User: What surface does this nanobody cover? The target is an RNA polymerase sigma-70 region 2 domain-containing protein from a Bacteroidota bacterium.

Target sequence: MMNQYNDWTDDDTRWVKRELAKRKRLVDELRSFGVDLEDIVQEVSIRVWRGLCRYDPTKASRETWMTRQLEFALRDIRRKIDRGKF

Starting nanobody: QVQLQESGGGLVQPGGSLRLSCAASGSDTFFDHQGWYRQAPGKQREPVAISLEKPMTGYAEPVKGRFTISRDNAQNKVYLQMNSLKPEDTAVYYCWLEQNRKLSRSWGQGTQVTVSS

Predicted complex (target, then binder):
Amino acid sequence: MMNQYNDWTDDDTRWVKRELAKRKRLVDELRSFGVDLEDIVQEVSIRVWRGLCRYDPTKASRETWMTRQLEFALRDIRRKIDRGKF
Amino acid sequence: QVQLQESGGGLVQPGGSLRLSCAASGSDTFFDHQGWYRQAPGKQREPVAISLEKPMTGYAEPVKGRFTISRDNAQNKVYLQMNSLKPEDTAVYYCWLEQNRKLSRSWGQGTQVTVSS
Repeated sequence: MMNQYNDWTDDDTRWVKRELAKRKRLVDELRSFGVDLEDIVQEVSIRVWRGLCRYDPTKASRETWMTRQLEFALRDIRRKIDRGKF
Repeated sequence: QVQLQESGGGLVQPGGSLRLSCAASGSDTFFDHQGWYRQAPGKQREPVAISLEKPMTGYAEPVKGRFTISRDNAQNKVYLQMNSLKPEDTAVYYCWLEQNRKLSRSWGQGTQVTVSS
């Protein structure tokens, strides 16, 4: 298999933004602590990209795997805010 | 806290090459993941390249085949070899690295790359 799972496209960035828009209440909560939306997009994108480098298509679809990584990233952003580290 | 020092930027003609370096100090000698982002004037920051500890790499589509990320763990450095540069590669390039399995990420202050004839 070509390693196309590792490559990041503009469609991937748009996907991240759309998924964050679906989670507006959570995103607005993060922003209420002073976290800029662009920083949330950037952090989530790094986490999703890292996850794609290890993606196994025999276990989940690409979108399902990306969604898990995005949800983990949002949880971790909140943890860092709670610790004063974000 | 880890401090990152970027170098290697500059002015180059289209078709030229540059090698960016990112040196880490004030940390242990172990990094899980590393990468590069860039920001062109008036644009949002965008991904460029990522390198995982187990040698897997990924590239943003516009740079694939032209840019190569590499790492030297003994010297705590990460590199971005940029070949066949185009005017659209003009941006400030930021390195980042992640320690402690995802809870600590550090960013450099950026190095300017300008591709112009």

Model: It covers a helical face running from Glu38 to Arg54, with Ile46 and Trp49 among charged residues, plus the loop from Asn6 to Thr9. Numbering is sequential along each chain, not by an antibody scheme. All structures and outcomes here are computed rather than measured, reflecting how a prediction model rates each interface.

User: What about Lys102 to Asp with Leu103 to Glu, in CDR3? Lys102 has no steady contact, and Leu103 grazes the target's Lys80.

Model: This candidate ranks better than the start and becomes the reference. Glu103 forms salt bridges with the target's Arg47 and Arg50 and a backbone hydrogen bond with Lys80, while Asp102 brushes Lys80 and Lys85. Acids plausibly suit this basic patch, though neither edit can be credited alone.

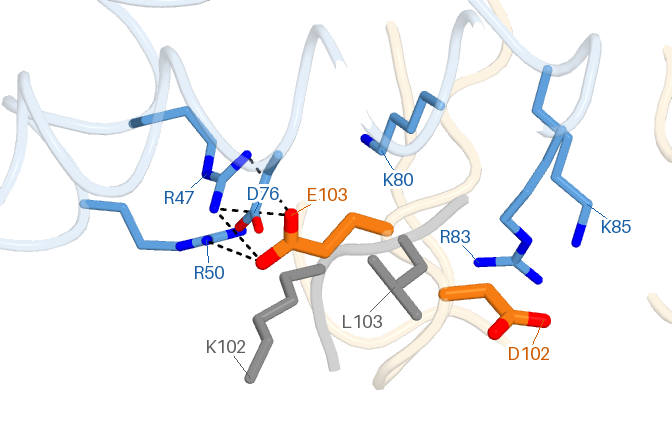
Lys102 to Asp and Leu103 to Glu near target Arg47, Arg50 and Lys80, with old side chains gray, new ones orange and target residues blue. Here and below, any dashes link polar atoms that lie close in one sampled model; the description keeps to bonds found in a majority of the models.

User: And Met56 to Glu, in CDR2? The methionine only skims the target's Cys53.

Model: It outperforms the reference in silico and is carried forward. Glu56 rests against Cys53, and the binder's Arg45 regains a hydrogen bond to target Gln42 that the previous edits removed. These small changes do not clearly explain the gain.

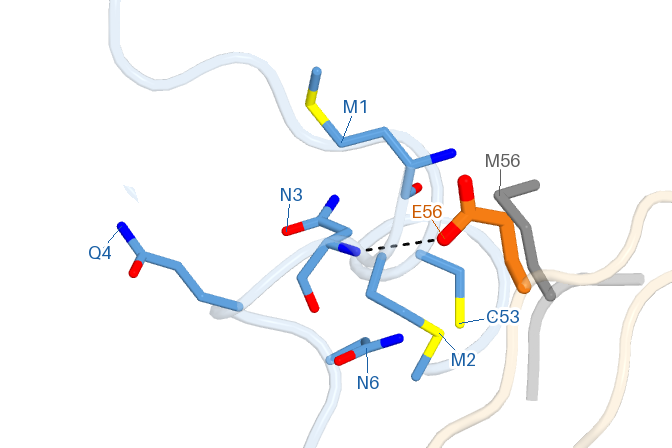
Met56 to Glu, with target Asn6 and Cys53.

User: His33 in CDR1 lies against the target's Arg50. What does His33 to Asp do?

Model: The candidate ranks far better and is the new reference. Asp33 makes a salt bridge with Arg50, replacing one from the binder's Glu98. A short, negative side chain probably complements that arginine better than a mostly neutral ring.

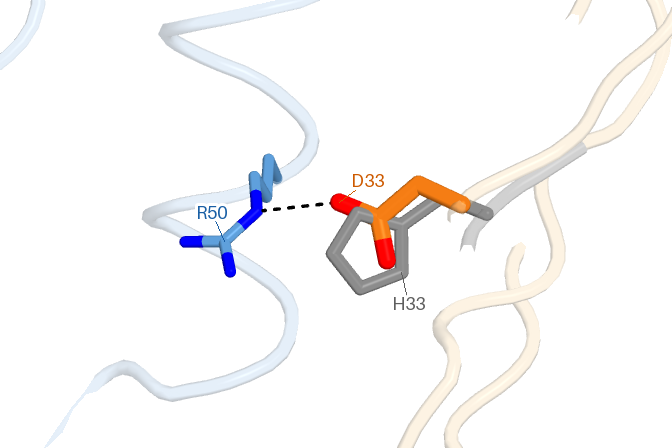
His33 to Asp beside target Arg50.

User: How about Arg101 to Tyr? In the reference, this CDR3 arginine pairs with the target's Asp76 and makes backbone hydrogen bonds with Arg47 and Lys80, though several positive charges are close.

Model: It underperforms in silico by a wide margin. Tyr101 finds no lasting contact. The arginine's salt bridge and hydrogen bonds seem to anchor the loop, outweighing any repulsion.

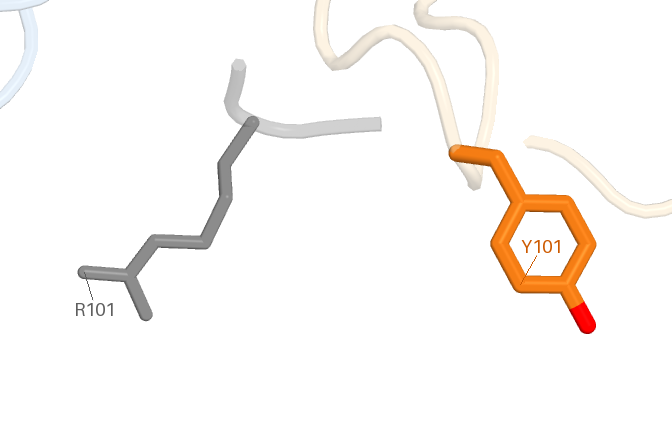
Arg101 to Tyr, superimposed, with no target residue close enough to draw.

User: Take Leu52 to Ile with Ser104 to Glu. Leu52 in CDR2 sits on the target's Arg50, Cys53 and Arg54, and Ser104 in CDR3 hydrogen-bonds to the backbone of its Lys85.

Model: The pair ranks worse. Ile52 keeps the same partners, whereas Glu104 merely grazes Lys85. That points tentatively to the lost hydrogen bond.

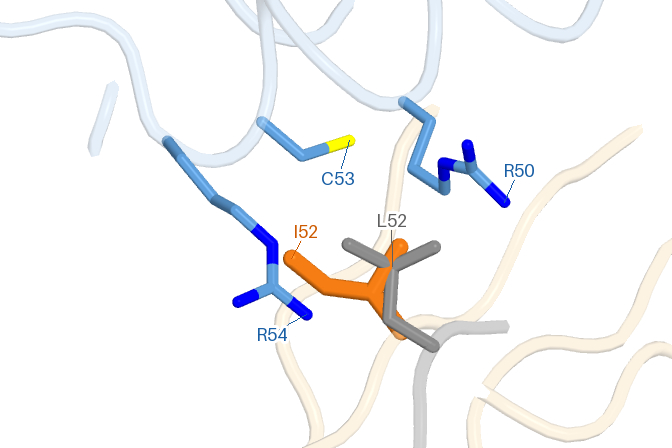
Leu52 to Ile against target Arg50, Cys53 and Arg54.

User: What of Ile50 to Thr with Tyr59 to Arg, both in CDR2? Ile50 leans on the target's Trp49 and Arg50, and Tyr59 makes backbone hydrogen bonds with its Asp7 and Trp8.

Model: This candidate ranks far worse. The model cannot place it reliably, so there are no new contacts to read. Reduced hydrophobic packing is a possible cause, but either edit could be responsible.

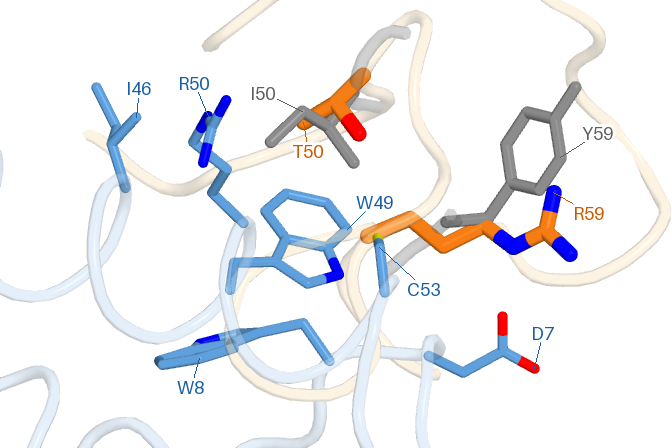
Ile50 to Thr and Tyr59 to Arg, superimposed near target Asp7, Trp8, Trp49 and Arg50.

User: And Gly58 to Val? This CDR2 glycine lightly touches the target's Asn6, Asp7 and Trp49.

Model: In silico, it underperforms badly. Val58 presses on the target's Asn6, Trp49 and Cys53, but the binder's Ile50 loses Arg50, and its Leu52 and Lys54 lose Arg54. The added bulk may wedge CDR2 away from the helix.

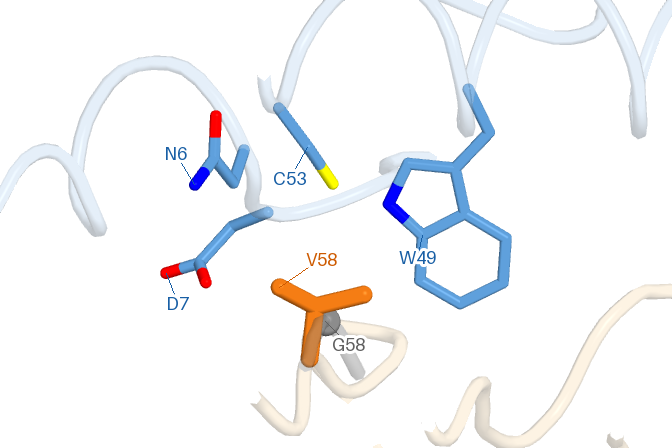
Gly58 to Val among target Asn6, Asp7, Trp49 and Cys53.

User: Consider Asp102 to Leu with Glu103 to Gln. In the reference, these acids pair with the target's Arg79 and Lys85, respectively, and make backbone hydrogen bonds with Arg83 and Lys80.

Model: It ranks about the same, and the reference stays. Both salt bridges disappear, Leu102 keeps the bond to Arg83, and Gln103 only brushes the lysines. These charges appear dispensable here, so the earlier gain may not rest on charge pairing alone.

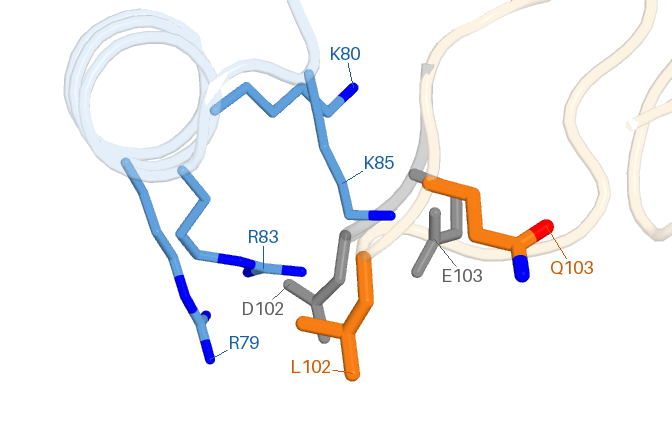
Asp102 to Leu and Glu103 to Gln near target Arg79, Lys80, Arg83 and Lys85.

User: What about Ile50 to Val with Arg101 to Val? The old residues contact the target's Trp49 and Arg50, and its Arg47, Asp76 and Lys80, respectively.

Model: The result ranks far worse, with no dependable binding arrangement predicted. Losing Arg101 may be enough, given the tyrosine result, so the effect of Val50 is unknown.

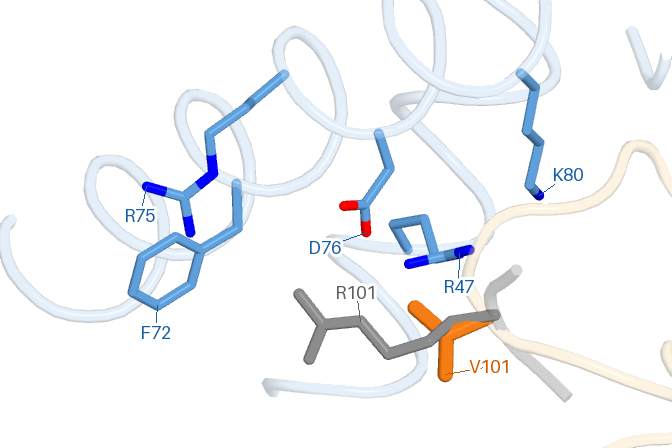
Arg101 to Val, superimposed near target Arg47, Asp76 and Lys80.

User: And Tyr59 to Asp with Ser104 to Gln? The old residues hydrogen-bond to the target's Asp7 and Trp8, and to its Lys85, respectively.

Model: This underperforms heavily in silico, and its placement is too uncertain to assign contacts. Asp59 might repel the target's Asp7, but the two edits cannot be separated.

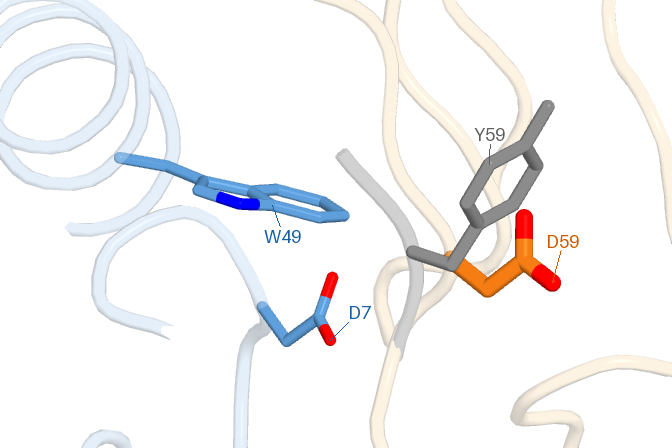
Tyr59 to Asp, superimposed near target Asp7 and Trp49.

User: How does Leu52 to Ser with Asp102 to Ala fare? Leu52 covers the target's Arg50, Cys53 and Arg54, while Asp102 engages its Arg79 and Arg83.

Model: It ranks worse. Ser52 just reaches Cys53, and Ala102 holds no stable contact. Since an earlier candidate tolerates losing Asp102, the lost leucine packing is the likelier cause, though it is not isolated.

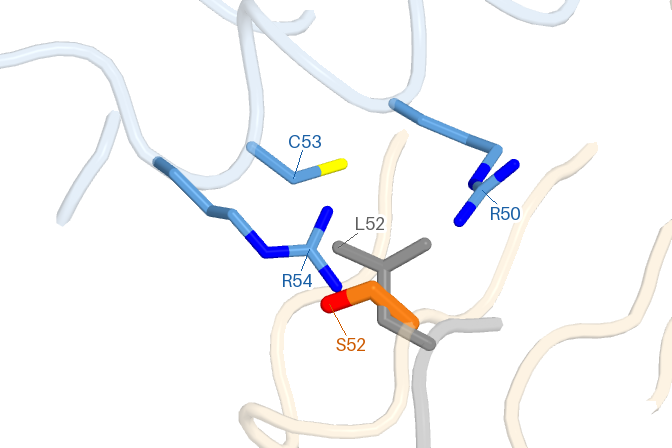
Leu52 to Ser near target Arg50, Cys53 and Arg54.

User: Arg105 in CDR3 pairs with the target's Glu43 and lies on its Ile46. What happens with Arg105 to Ala?

Model: Compared with the reference, it ranks far worse. Ala105 has only a glancing contact with Glu43. Alanine presumably lacks both the charge for the acid and the length to cover Ile46.

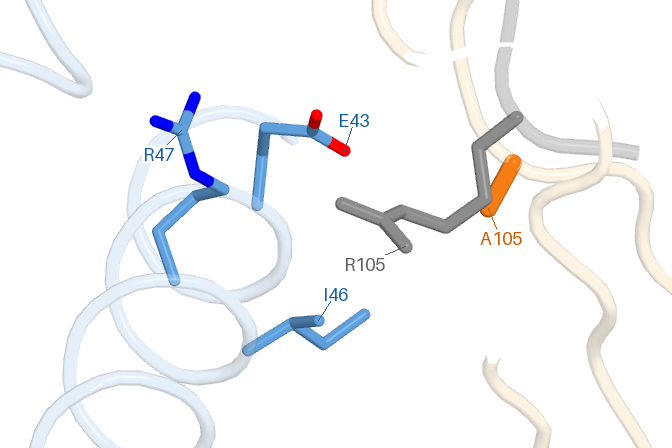
Arg105 to Ala near target Glu43, Ile46 and Arg47.

User: What about Ser104 to Glu alone? The serine bonds to the backbone of the target's Lys85.

Model: It underperforms in silico. Glu104 has no consistent partner, suggesting that a small hydroxyl fits here better than a long acid. This edit could also account for the earlier drop alongside Ile52.

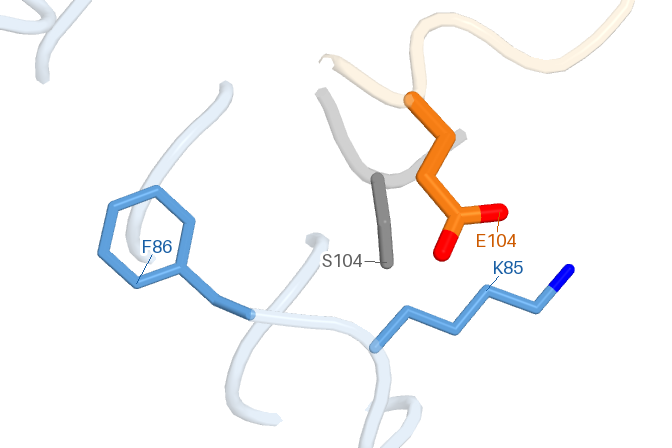
Ser104 to Glu near target Lys85 and Phe86.

User: And Arg101 to Asp with Arg105 to Lys? The arginines pair with the target's Asp76 and Glu43, respectively.

Model: That candidate ranks far worse. Lys105 preserves the Glu43 salt bridge and Ile46 packing, but Asp101 makes no sustained contact. Position 101 again looks the likelier cause, even though an acid might seem suited to its basic surroundings.

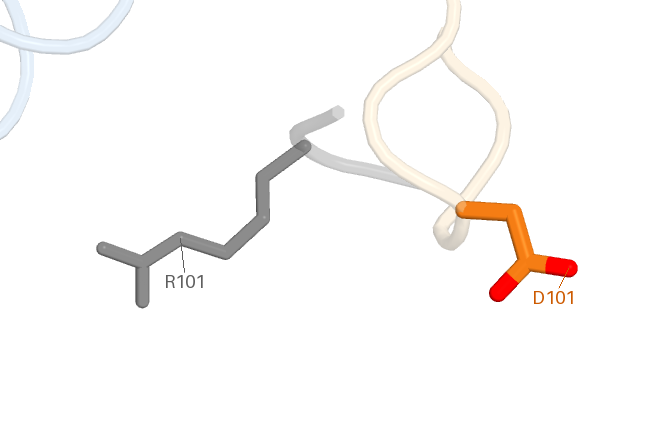
Arg101 to Asp, superimposed, with no target residue close enough to draw.

User: What does Tyr59 to Leu do? The tyrosine makes backbone hydrogen bonds with the target's Asp7 and Trp8.

Model: The candidate underperforms sharply in silico. Leu59 keeps the backbone pairing with Trp8 but loses the bond to Asp7. Tyrosine may help seat this loop, as the arginine and aspartate candidates also suggest.

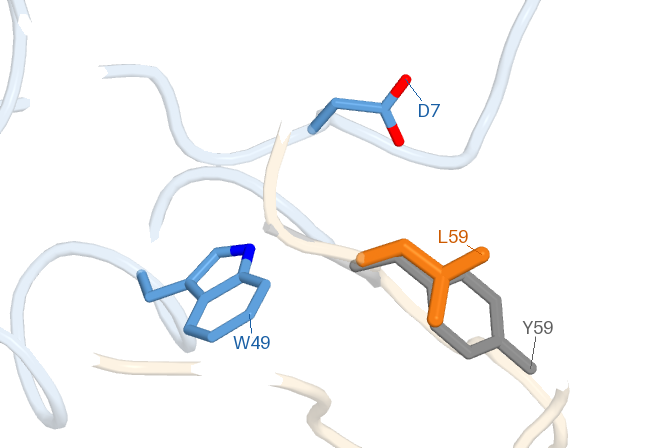
Tyr59 to Leu near target Asp7 and Trp49.

User: How about Ile50 to Thr with Leu52 to Pro? Together the old residues cover the target's Trp49, Arg50, Cys53 and Arg54.

Model: It ranks far worse, and the binder is modelled in a different position. Thr50 has no steady partner, and Pro52 lands on the target's Phe72 and Arg75. Lost packing, perhaps with a strand distorted by proline, may explain the move.

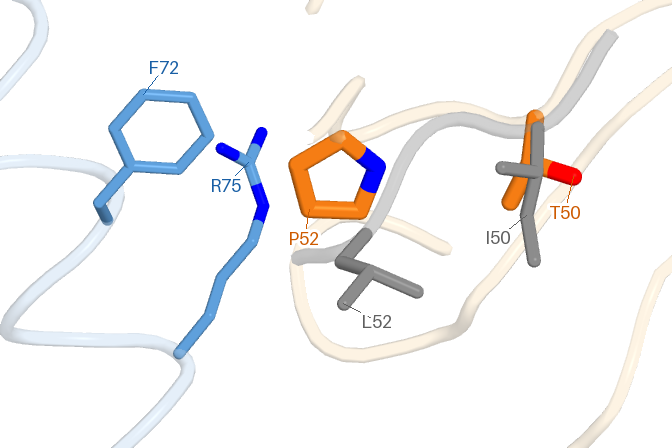
Ile50 to Thr and Leu52 to Pro, superimposed, with target Phe72 and Arg75.

User: Which design is best overall?

Model: The reference carrying His33 to Asp, Met56 to Glu, Lys102 to Asp and Leu103 to Glu. It ranks far better than the start, with a confidently predicted interface.

Final nanobody: QVQLQESGGGLVQPGGSLRLSCAASGSDTFFDDQGWYRQAPGKQREPVAISLEKPETGYAEPVKGRFTISRDNAQNKVYLQMNSLKPEDTAVYYCWLEQNRDESRSWGQGTQVTVSS

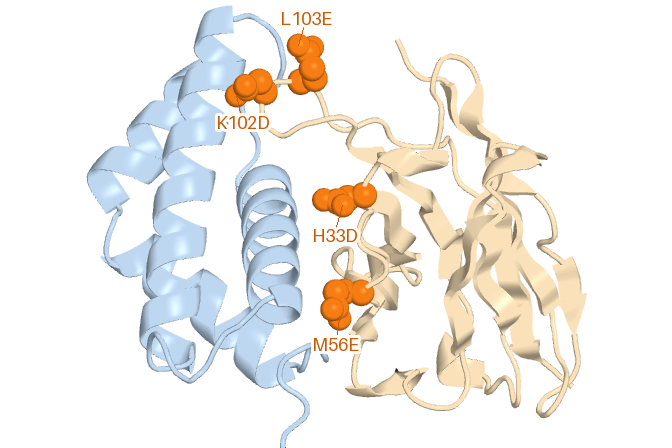
The final complex, with the target pale blue, the binder pale orange and the edited side chains as orange spheres.

User: So what does this target want from a binder?

Model: The predictions favor charges with specific partners: binder Asp33 for target Arg50, Arg101 for Asp76, and a long basic residue at 105 for Glu43 and Ile46. They favor binder Tyr59 against the target's Asp7 and Trp8, glycine at 58, glutamate at 56 and serine at 104. Hydrophobic residues at 50 and 52 also appear preferred, though that evidence comes only from paired edits. Positions 102 and 103 look more tolerant.

The unedited framework completes the modelled interface, with binder Tyr37 and Trp107 on target Gln42 and Ile46, Pro47 on Trp8 and Trp49, and Arg45 paired with Glu38 and Asp39.

The predictions argue against bulk at 58, small or polar residues at 50 and 52, giving up Tyr59, Arg101 or the charge at 105, and adding acids simply because the nearby target surface is basic.